The target is a zinc ribbon domain-containing protein from the archaeal family Sulfolobaceae. The site considered here combines one face of a helix, the loop that follows it and neighbouring strands, with hydrophobic side chains lying among charged ones. The binder is a nanobody (VHH) of 121 residues.

Target sequence: MRKMERQIEVGVKCKECGTINKRGRLFCYNCGSLIENEEVKDKILTTYLYNIVTNIDKMSEVLDAKKDYVLGDSLKADYYIEFKDHIELIFIIKSYNEFIRFIPASVNKNRIRYVLILAFKEKNVLEMANMRDDVDMYKLAIIHGEYKLIPLTNNNEK

Starting nanobody sequence: QVQLVESGGGLVQPGGSLRLSCAASGIDGIVLLMGWYRQAPGKQRELVARSNIFGRTKYADSVKGRFTISRDNDKSTVYLQMNSLKPEDTAVYYCNILQFNGDTFSITTSWGQGTQVTVSS

The two are predicted to dock like this:
């Protein structure tokens, strides 16, 4: 092992509260919000994709998928999956403040389902877990070094 | 570009068997799902059988116990063994794959051209 002095490691600033975190942390140690980067987002979305494919009995035919889908002027989904019988808009919710401010569109001509992946340290969110039939919620967890998505709603996986 | 070529269709008597093959080329990602669909004249395309990357399968109720989907991983080929064929199985059979490319983070659905299966006396 080299004995050269270490460079002072530059931390990553939490976008929610401003606290500087050690590189490699998934959640801010102060507020619990996600320390976002593209690799973490991609891993979360990949985990979701494998989760739905694993449940093959309920999966409808996939027609299209897109990353970074914009609905209207203000609602940006992290991923879009078009199935034969419905559309899923997937949102990675990075903080409690983002969660309580999330407003899905009220009218659904194409049977849009909103998938919220709660990627922040747990707060009391169960009261809102089944607020709408067209909203599915998952909690991001790390179990034995692997990303897992734990359902918080009556997940209607198709 | 991904290309899927079905073969093995044809004319067979009721109670007979056929084995469909789908040879895939141009795959640049991981095949998450592979399967067989069929479409009879005047009807909607319907799922016959599919398999996921982990080997789990789903069959339409009308073919359970008679049809078997399988895959030759090294040859990029998927098969549908069809036994105890009935006139109701007459249709064009299509191979389908869903692939995921982790480098571009994209999902692609591909369809074959179809192969005709006719079951008649």
């Amino acid at each position: 092992m080299r004995k050269m002095e270490r460079q002072i490691e530059v931390g990553v600033k939490c976008k929610e509260c401003g606290t500087i975190n050690k590189r490699g942390r998934l959640f801010c140690y102060n507020c619990g919000s996600l320390i976002e980067n593209e690799e973490v987002k991609d891993k979360i979305l990949t985990t979701y994709l494998y989760n739905i494919v694993t449940n093959i009995d309920k999966m409808s035919e996939v027609l299209d998928a897109k990353k970074d889908y914009v609905l209207g002027d203000s609602l940006k989904a992290d991923y879009y999956i078009e199935f034969k019988d419905h559309i899923e808009l997937i949102f990675i919710i990075k903080s409690y403040n983002e969660f309580i401010r999330f407003i899905p569109a009220s009218v659904n001509k194409n049977r849009i389902r909103y998938v919220l992946i709660l990627a922040f340290k747990e707060k009391n969110v169960l009261e809102m877990a089944n607020m709408r039939d067209d909203v599915d919620m998952y909690k991001l967890a790390i179990i034995h070094g692997e990303y897992k998505l734990i359902p918080l709603t009556n997940n209607n996986e198709k | 570009q991904v290309q899927l070529v079905e073969s093995g269709g044809g004319l067979v008597q009721p109670g007979g068997s056929l084995r469909l093959s789908c040879a895939a080329s141009g795959i640049d990602g991981i095949v998450l799902l592979m399967g067989w669909y069929r479409q009879a004249p005047g009807k909607q395309r319907e799922l016959v059988a599919r398999s996921n990357i982990f080997g789990r399968t789903k069959y339409a109720d009308s073919v359970k116990g008679r049809f078997t989907i399988s895959r030759d991983n090294d040859k990029s080929t998927v098969y549908l063994q069809m036994n105890s064929l009935k006139p109701e199985d007459t249709a064009v059979y299509y191979c389908n794959i869903l692939q995921f490319n982790g480098d571009t983070f994209s999902i692609t659905t591909s369809w074959g051209q179809g192969t005709q299966v006719t079951v008649s006396s």

All structures and binding outcomes here are computed, and none has been checked by experiment. Numbering runs sequentially along each chain, without an antibody scheme. Every substitution is in the binder, and each variant is built on and compared with the reference, the best design up to that point.

## Variant 1: positions 50, 105 and 109

Changing Arg50 to Trp, Phe105 to Lys and Thr109 to Trp is predicted to be strongly unfavorable for binding. In the reference, Arg50 of CDR2 lies against target Ile56 and Met59 and hydrogen-bonds to their backbone. In CDR3, Thr109 bonds to the backbone of target Val62, while Phe105 rests among target Asp42, Leu45, Lys67 and Tyr79.

The variant cannot be placed reliably on the target. Tryptophan may fail to reproduce either set of hydrogen bonds, and lysine lacks a flat packing surface, but these effects cannot be separated.

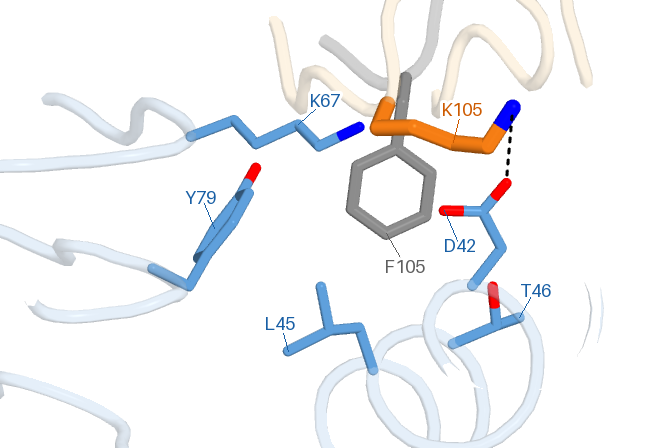
Phe105 to Lys, with the old side chain in gray, the new one in orange, and target residues including Asp42, Leu45, Lys67 and Tyr79 in blue. Throughout, dashed lines are the polar contacts of just the one model drawn; a bond that most other predictions lack is treated as absent in the text.

## Variant 2: positions 50 and 109

Carrying Arg50 to Tyr and Thr109 to Met, the nanobody is predicted to be a weaker binder than the reference. Its bound position is uncertain, even with Phe105 intact. Tyrosine offers one hydroxyl in place of arginine's several hydrogen-bond donors, and methionine has no side-chain donor, so poorer bonding to the target loop is again a plausible cause.

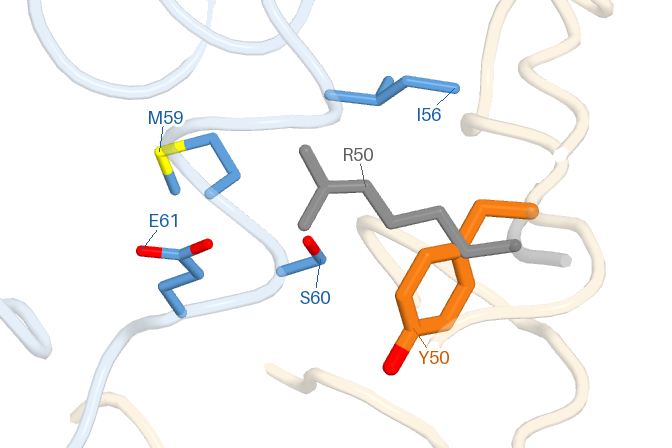
Arg50 to Tyr beside target Ile56, Met59, Ser60 and Glu61.

## Variant 3: position 100

For the Phe100 to Leu variant, predicted binding deteriorates. Phe100, in CDR3, sits against Leu49 of the target helix. Leucine keeps the hydrophobic character, yet no dependable complex emerges. Because this substitution stands alone, it suggests that the ring's size or shape matters.

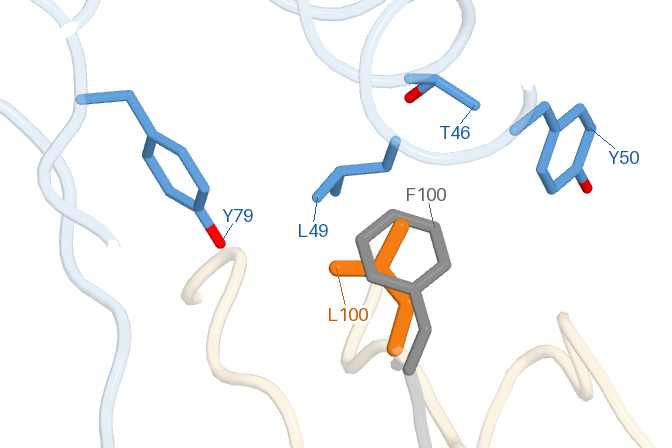
Phe100 to Leu near target Thr46, Leu49, Tyr50 and Tyr79.

## Variant 4: positions 105 and 107

One would expect the variant with Phe105 to Tyr and Ile107 to Met to bind more weakly than the reference. Ile107, also in CDR3, contacts target Leu49, Ala65 and Tyr79, next to the patch occupied by Phe105. The new contacts cannot be assigned with confidence. The added hydroxyl may be hard to accommodate, or flexible methionine may fit less snugly than branched isoleucine.

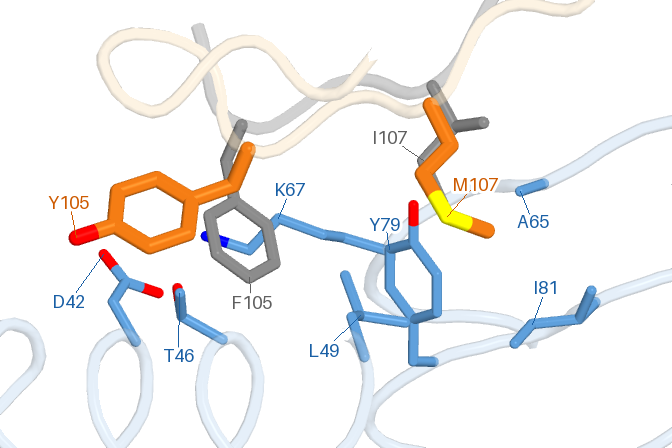
Phe105 to Tyr and Ile107 to Met, with target residues including Asp42, Leu49, Ala65 and Tyr79.

## Variant 5: positions 100 and 105

The prediction for Phe100 to Tyr with Phe105 to Ala places the pair far below the reference. No trustworthy bound arrangement is found. Alanine removes the ring that reaches from target Asp42 and Leu45 to Lys67 and Tyr79, while tyrosine adds a polar group to the ring beside target Leu49. Either could contribute, and the starting design remains the reference.

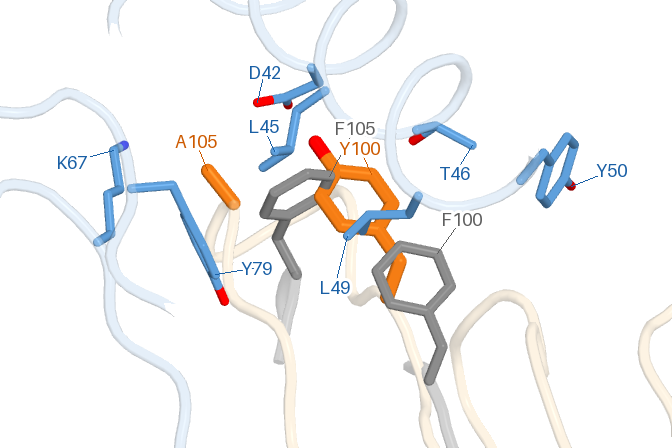
Phe105 to Ala and Phe100 to Tyr, with target residues including Leu45, Leu49, Lys67 and Tyr79.

## Variant 6: positions 102 and 106

The computed result for Gly102 to Pro with Ser106 to Thr is much tighter binding. Direct contacts do not explain it. Position 102 has no persistent target partner before or after, and position 106 merely trades a glancing contact with target Tyr79 for one with Ala65.

Proline restricts the backbone and β-branched threonine favors extended conformations, so the pair may hold CDR3 in a shape suited to the site. Both substitutions are carried forward.

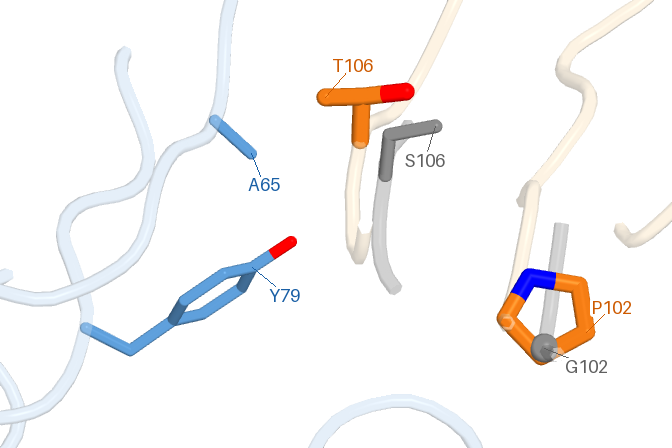
Ser106 to Thr and Gly102 to Pro, shown with target Ala65 and Tyr79.

## Variant 7: positions 30, 52 and 54

Together, Ile30 to Leu, Asn52 to Leu and Phe54 to Thr are modelled as highly unfavorable. In the reference, Ile30 of CDR1 only grazes target Tyr50, whereas Phe54 of CDR2 lies against it. Asn52 contacts target Val53 and Ile56 and hydrogen-bonds to the Val53 backbone. The variant's placement is unresolved, but losing an amide and an aromatic ring could loosen the hold on the end of the helix.

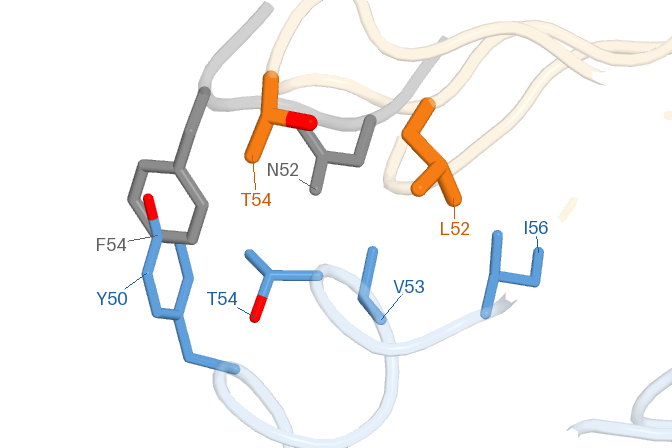
Asn52 to Leu and Phe54 to Thr beside target Tyr50, Val53, Thr54 and Ile56.

## Variant 8: position 107

With Ile107 changed to Leu, the nanobody is expected to be a stronger binder than the reference. Isoleucine at this stage contacts target Val62 and Ala65. Leucine keeps both and also reaches Ile81, although binder Leu33 loses its contact with target Ile56. Moving the side-chain branch outward by one carbon apparently fits this hydrophobic patch better without adding volume. Leu107 is retained.

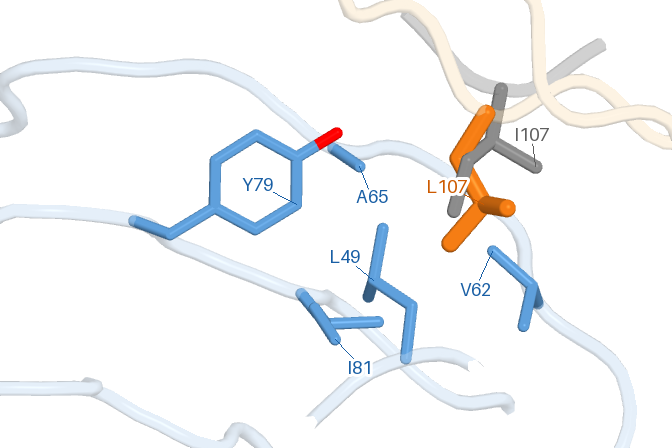
Ile107 to Leu among target Leu49, Val62, Ala65, Tyr79 and Ile81.

## Variant 9: positions 105 and 107

For the variant combining Phe105 to Tyr and Leu107 to Arg, modelled binding deteriorates sharply. In the reference, Phe105 has its four packing partners plus a backbone hydrogen bond to target Tyr79. No reliable complex is obtained for the variant, but burying arginine's charge among target Val62, Ala65 and Ile81 would probably be costly. Tyr105 has now appeared in two unfavorable variants, though never alone.

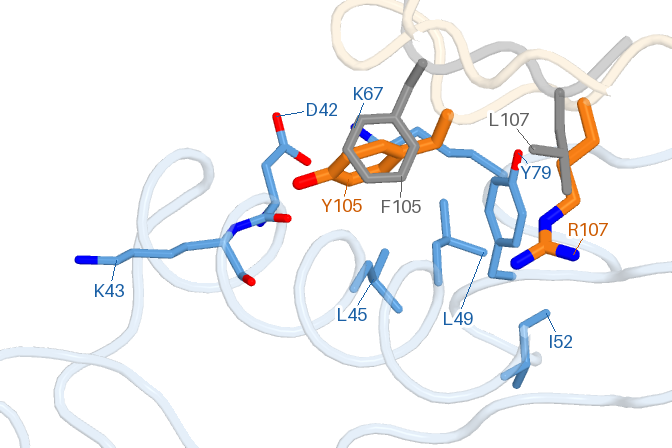
Phe105 to Tyr and Leu107 to Arg, laid onto the earlier design's pose, with target residues including Leu45, Leu49, Lys67 and Tyr79.

## Variant 10: positions 54 and 100

One would expect Phe54 to Arg with Phe100 to Leu to weaken binding greatly. Both rings lie on the target helix in the reference, Phe54 against Tyr50 and Thr54, and Phe100 against Leu49. Where their replacements sit is uncertain. Leu100 is unfavorable by itself in variant 3, so the loss cannot simply be assigned to the new charge.

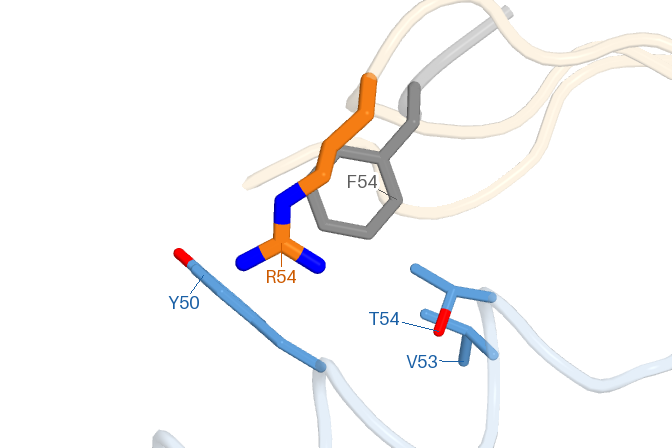
Phe54 to Arg near target Tyr50, Val53 and Thr54.

## Variant 11: position 32

Computation places Leu32 to Tyr far below the reference. Leu32, in CDR1, nestles against target Tyr50 and Val53. With tyrosine there, the nanobody has no well-defined bound position. The longer, more rigid side chain may not fit while the surrounding binder residues stay as they are.

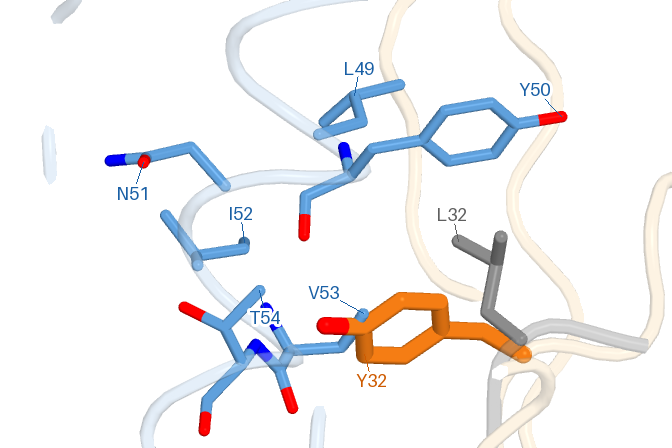
Leu32 to Tyr, superimposed on the earlier design's pose, beside target residues Leu49 through Thr54.

## Variant 12: positions 52, 54 and 106

Much weaker binding is computed for Asn52 to Met, Phe54 to Ile and Thr106 to Tyr. Met52 contacts target Val53, Thr54 and Ile56 but forfeits the hydrogen bond to the Val53 backbone. Ile54 keeps neither of the ring's contacts with target Tyr50 and Thr54. Position 106 only brushes target Tyr79 in both designs. Methionine's extra packing apparently cannot offset the lost bond and ring.

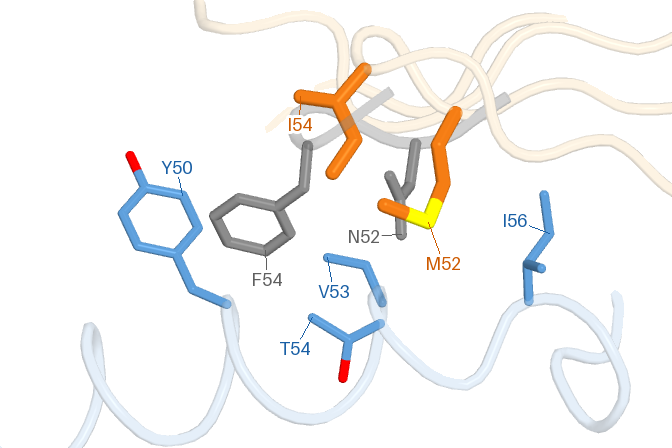
Asn52 to Met and Phe54 to Ile, with target Tyr50, Val53, Thr54 and Ile56.

## Variant 13: positions 32, 33 and 53

The combination of Leu32 to Tyr, Leu33 to Thr and Ile53 to Asn is predicted to be favorable. Position 33 exchanges packing against target Met59 for a hydrogen bond to the backbone of target Val53. Tyr32 only grazes that valine, and binder Asn53 loses the faint contact isoleucine has with it.

The neighbours also rearrange. Binder Val31 takes over Leu32's packing against target Tyr50 and Val53, binder Asn52 shifts its hydrogen bond to the backbone of target Thr54, and binder Phe54 leaves Tyr50. This may explain why Tyr32 is tolerated here, unlike in variant 11. No single substitution can be credited, and all three enter the reference.

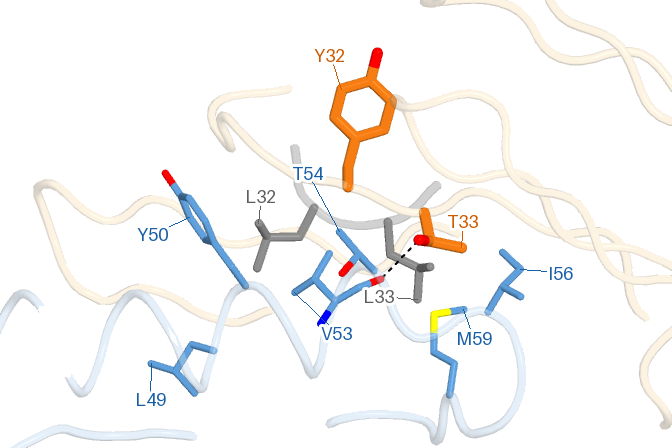
Leu33 to Thr and Leu32 to Tyr, with target residues including Tyr50, Val53, Ile56 and Met59.

## Variant 14: positions 100 and 106

Carrying Phe100 to Asn and Thr106 to Trp, the nanobody is predicted to be a far weaker binder. Phe100 now spans target Thr46, Leu49 and Tyr50, whereas the small, polar asparagine scarcely reaches Leu49. Binder Pro102 also loses a contact it has acquired with target Tyr50. Trp106 only skims target Ala65, Lys67 and Tyr79, which seems little compensation for the uncovered helix face.

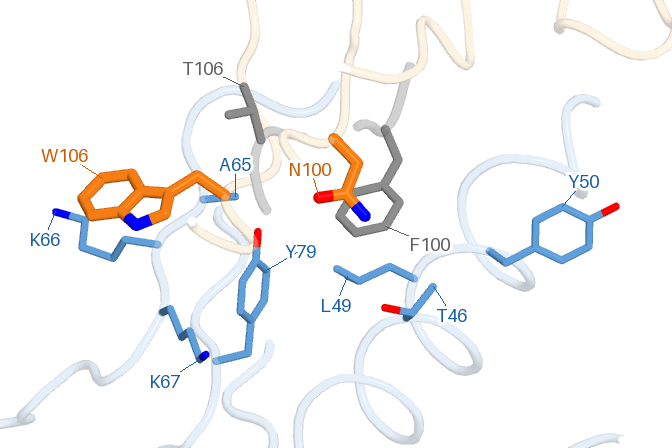
Phe100 to Asn and Thr106 to Trp, with target residues including Thr46, Leu49, Tyr50 and Tyr79.

## Variant 15: positions 32 and 98

For Tyr32 to Phe with Leu98 to Ser, predicted binding falls steeply. In the reference, Tyr32 has only marginal contact, while Leu98 of CDR3 bridges target Val53 and Val62. Serine is probably too short and polar to do the same. The variant's geometry is uncertain, however, and removal of the tyrosine hydroxyl may also matter.

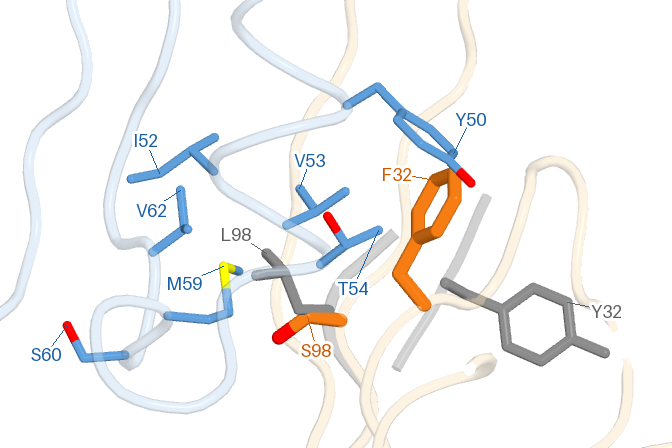
Leu98 to Ser and Tyr32 to Phe, with target residues including Tyr50, Val53, Met59 and Val62.

## The resulting design and the target's preferences

The best design overall is variant 13, predicted to bind far better than the start, with a confidently modelled interface. It carries Leu32 to Tyr, Leu33 to Thr, Ile53 to Asn, Gly102 to Pro, Ser106 to Thr and Ile107 to Leu.

Final nanobody sequence: QVQLVESGGGLVQPGGSLRLSCAASGIDGIVYTMGWYRQAPGKQRELVARSNNFGRTKYADSVKGRFTISRDNDKSTVYLQMNSLKPEDTAVYYCNILQFNPDTFTLTTSWGQGTQVTVSS

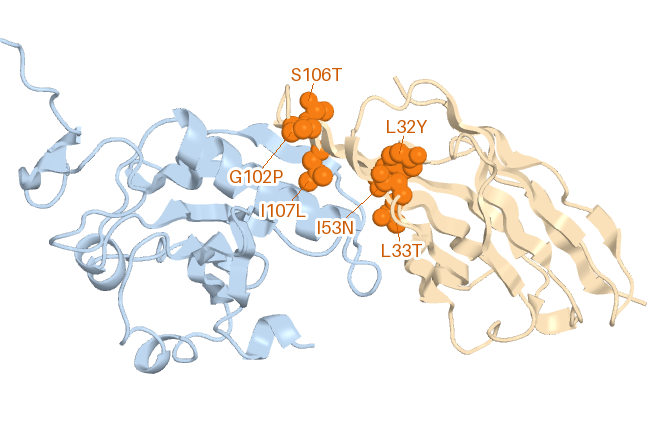
The whole final complex, with the target in pale blue, the binder in pale orange and the side chains that differ from the start as orange spheres.

The predictions favor a hydrophobic CDR3 face. Binder Phe100 covers the target helix, Phe105 reaches between helix and strands, Leu98 bridges target Val53 and Val62, and Leu107 meets target Val62, Ala65 and Ile81. Pro102 and Thr106 are favored as a pair, possibly for shaping the loop.

Around this face, the predictions favor polar residues that can bond to the target backbone: binder Thr33 to Val53, Asn52 to Thr54, Arg50 to Ile56 and Thr109 to Val62. Binder Lys58 forms a salt bridge with target Asp57, and framework Trp111 hydrogen-bonds to target Glu61, though neither is varied. Binder Val31 and Phe54 add packing along the helix.

The predictions disfavor shrinking Phe100 or introducing Tyr32 alone. On the less specific evidence of combined substitutions, they also disfavor replacing Phe54 or Phe105, placing polar or charged side chains at 98 or 107, and exchanging Arg50, Asn52 or Thr109 for aromatic or hydrophobic residues.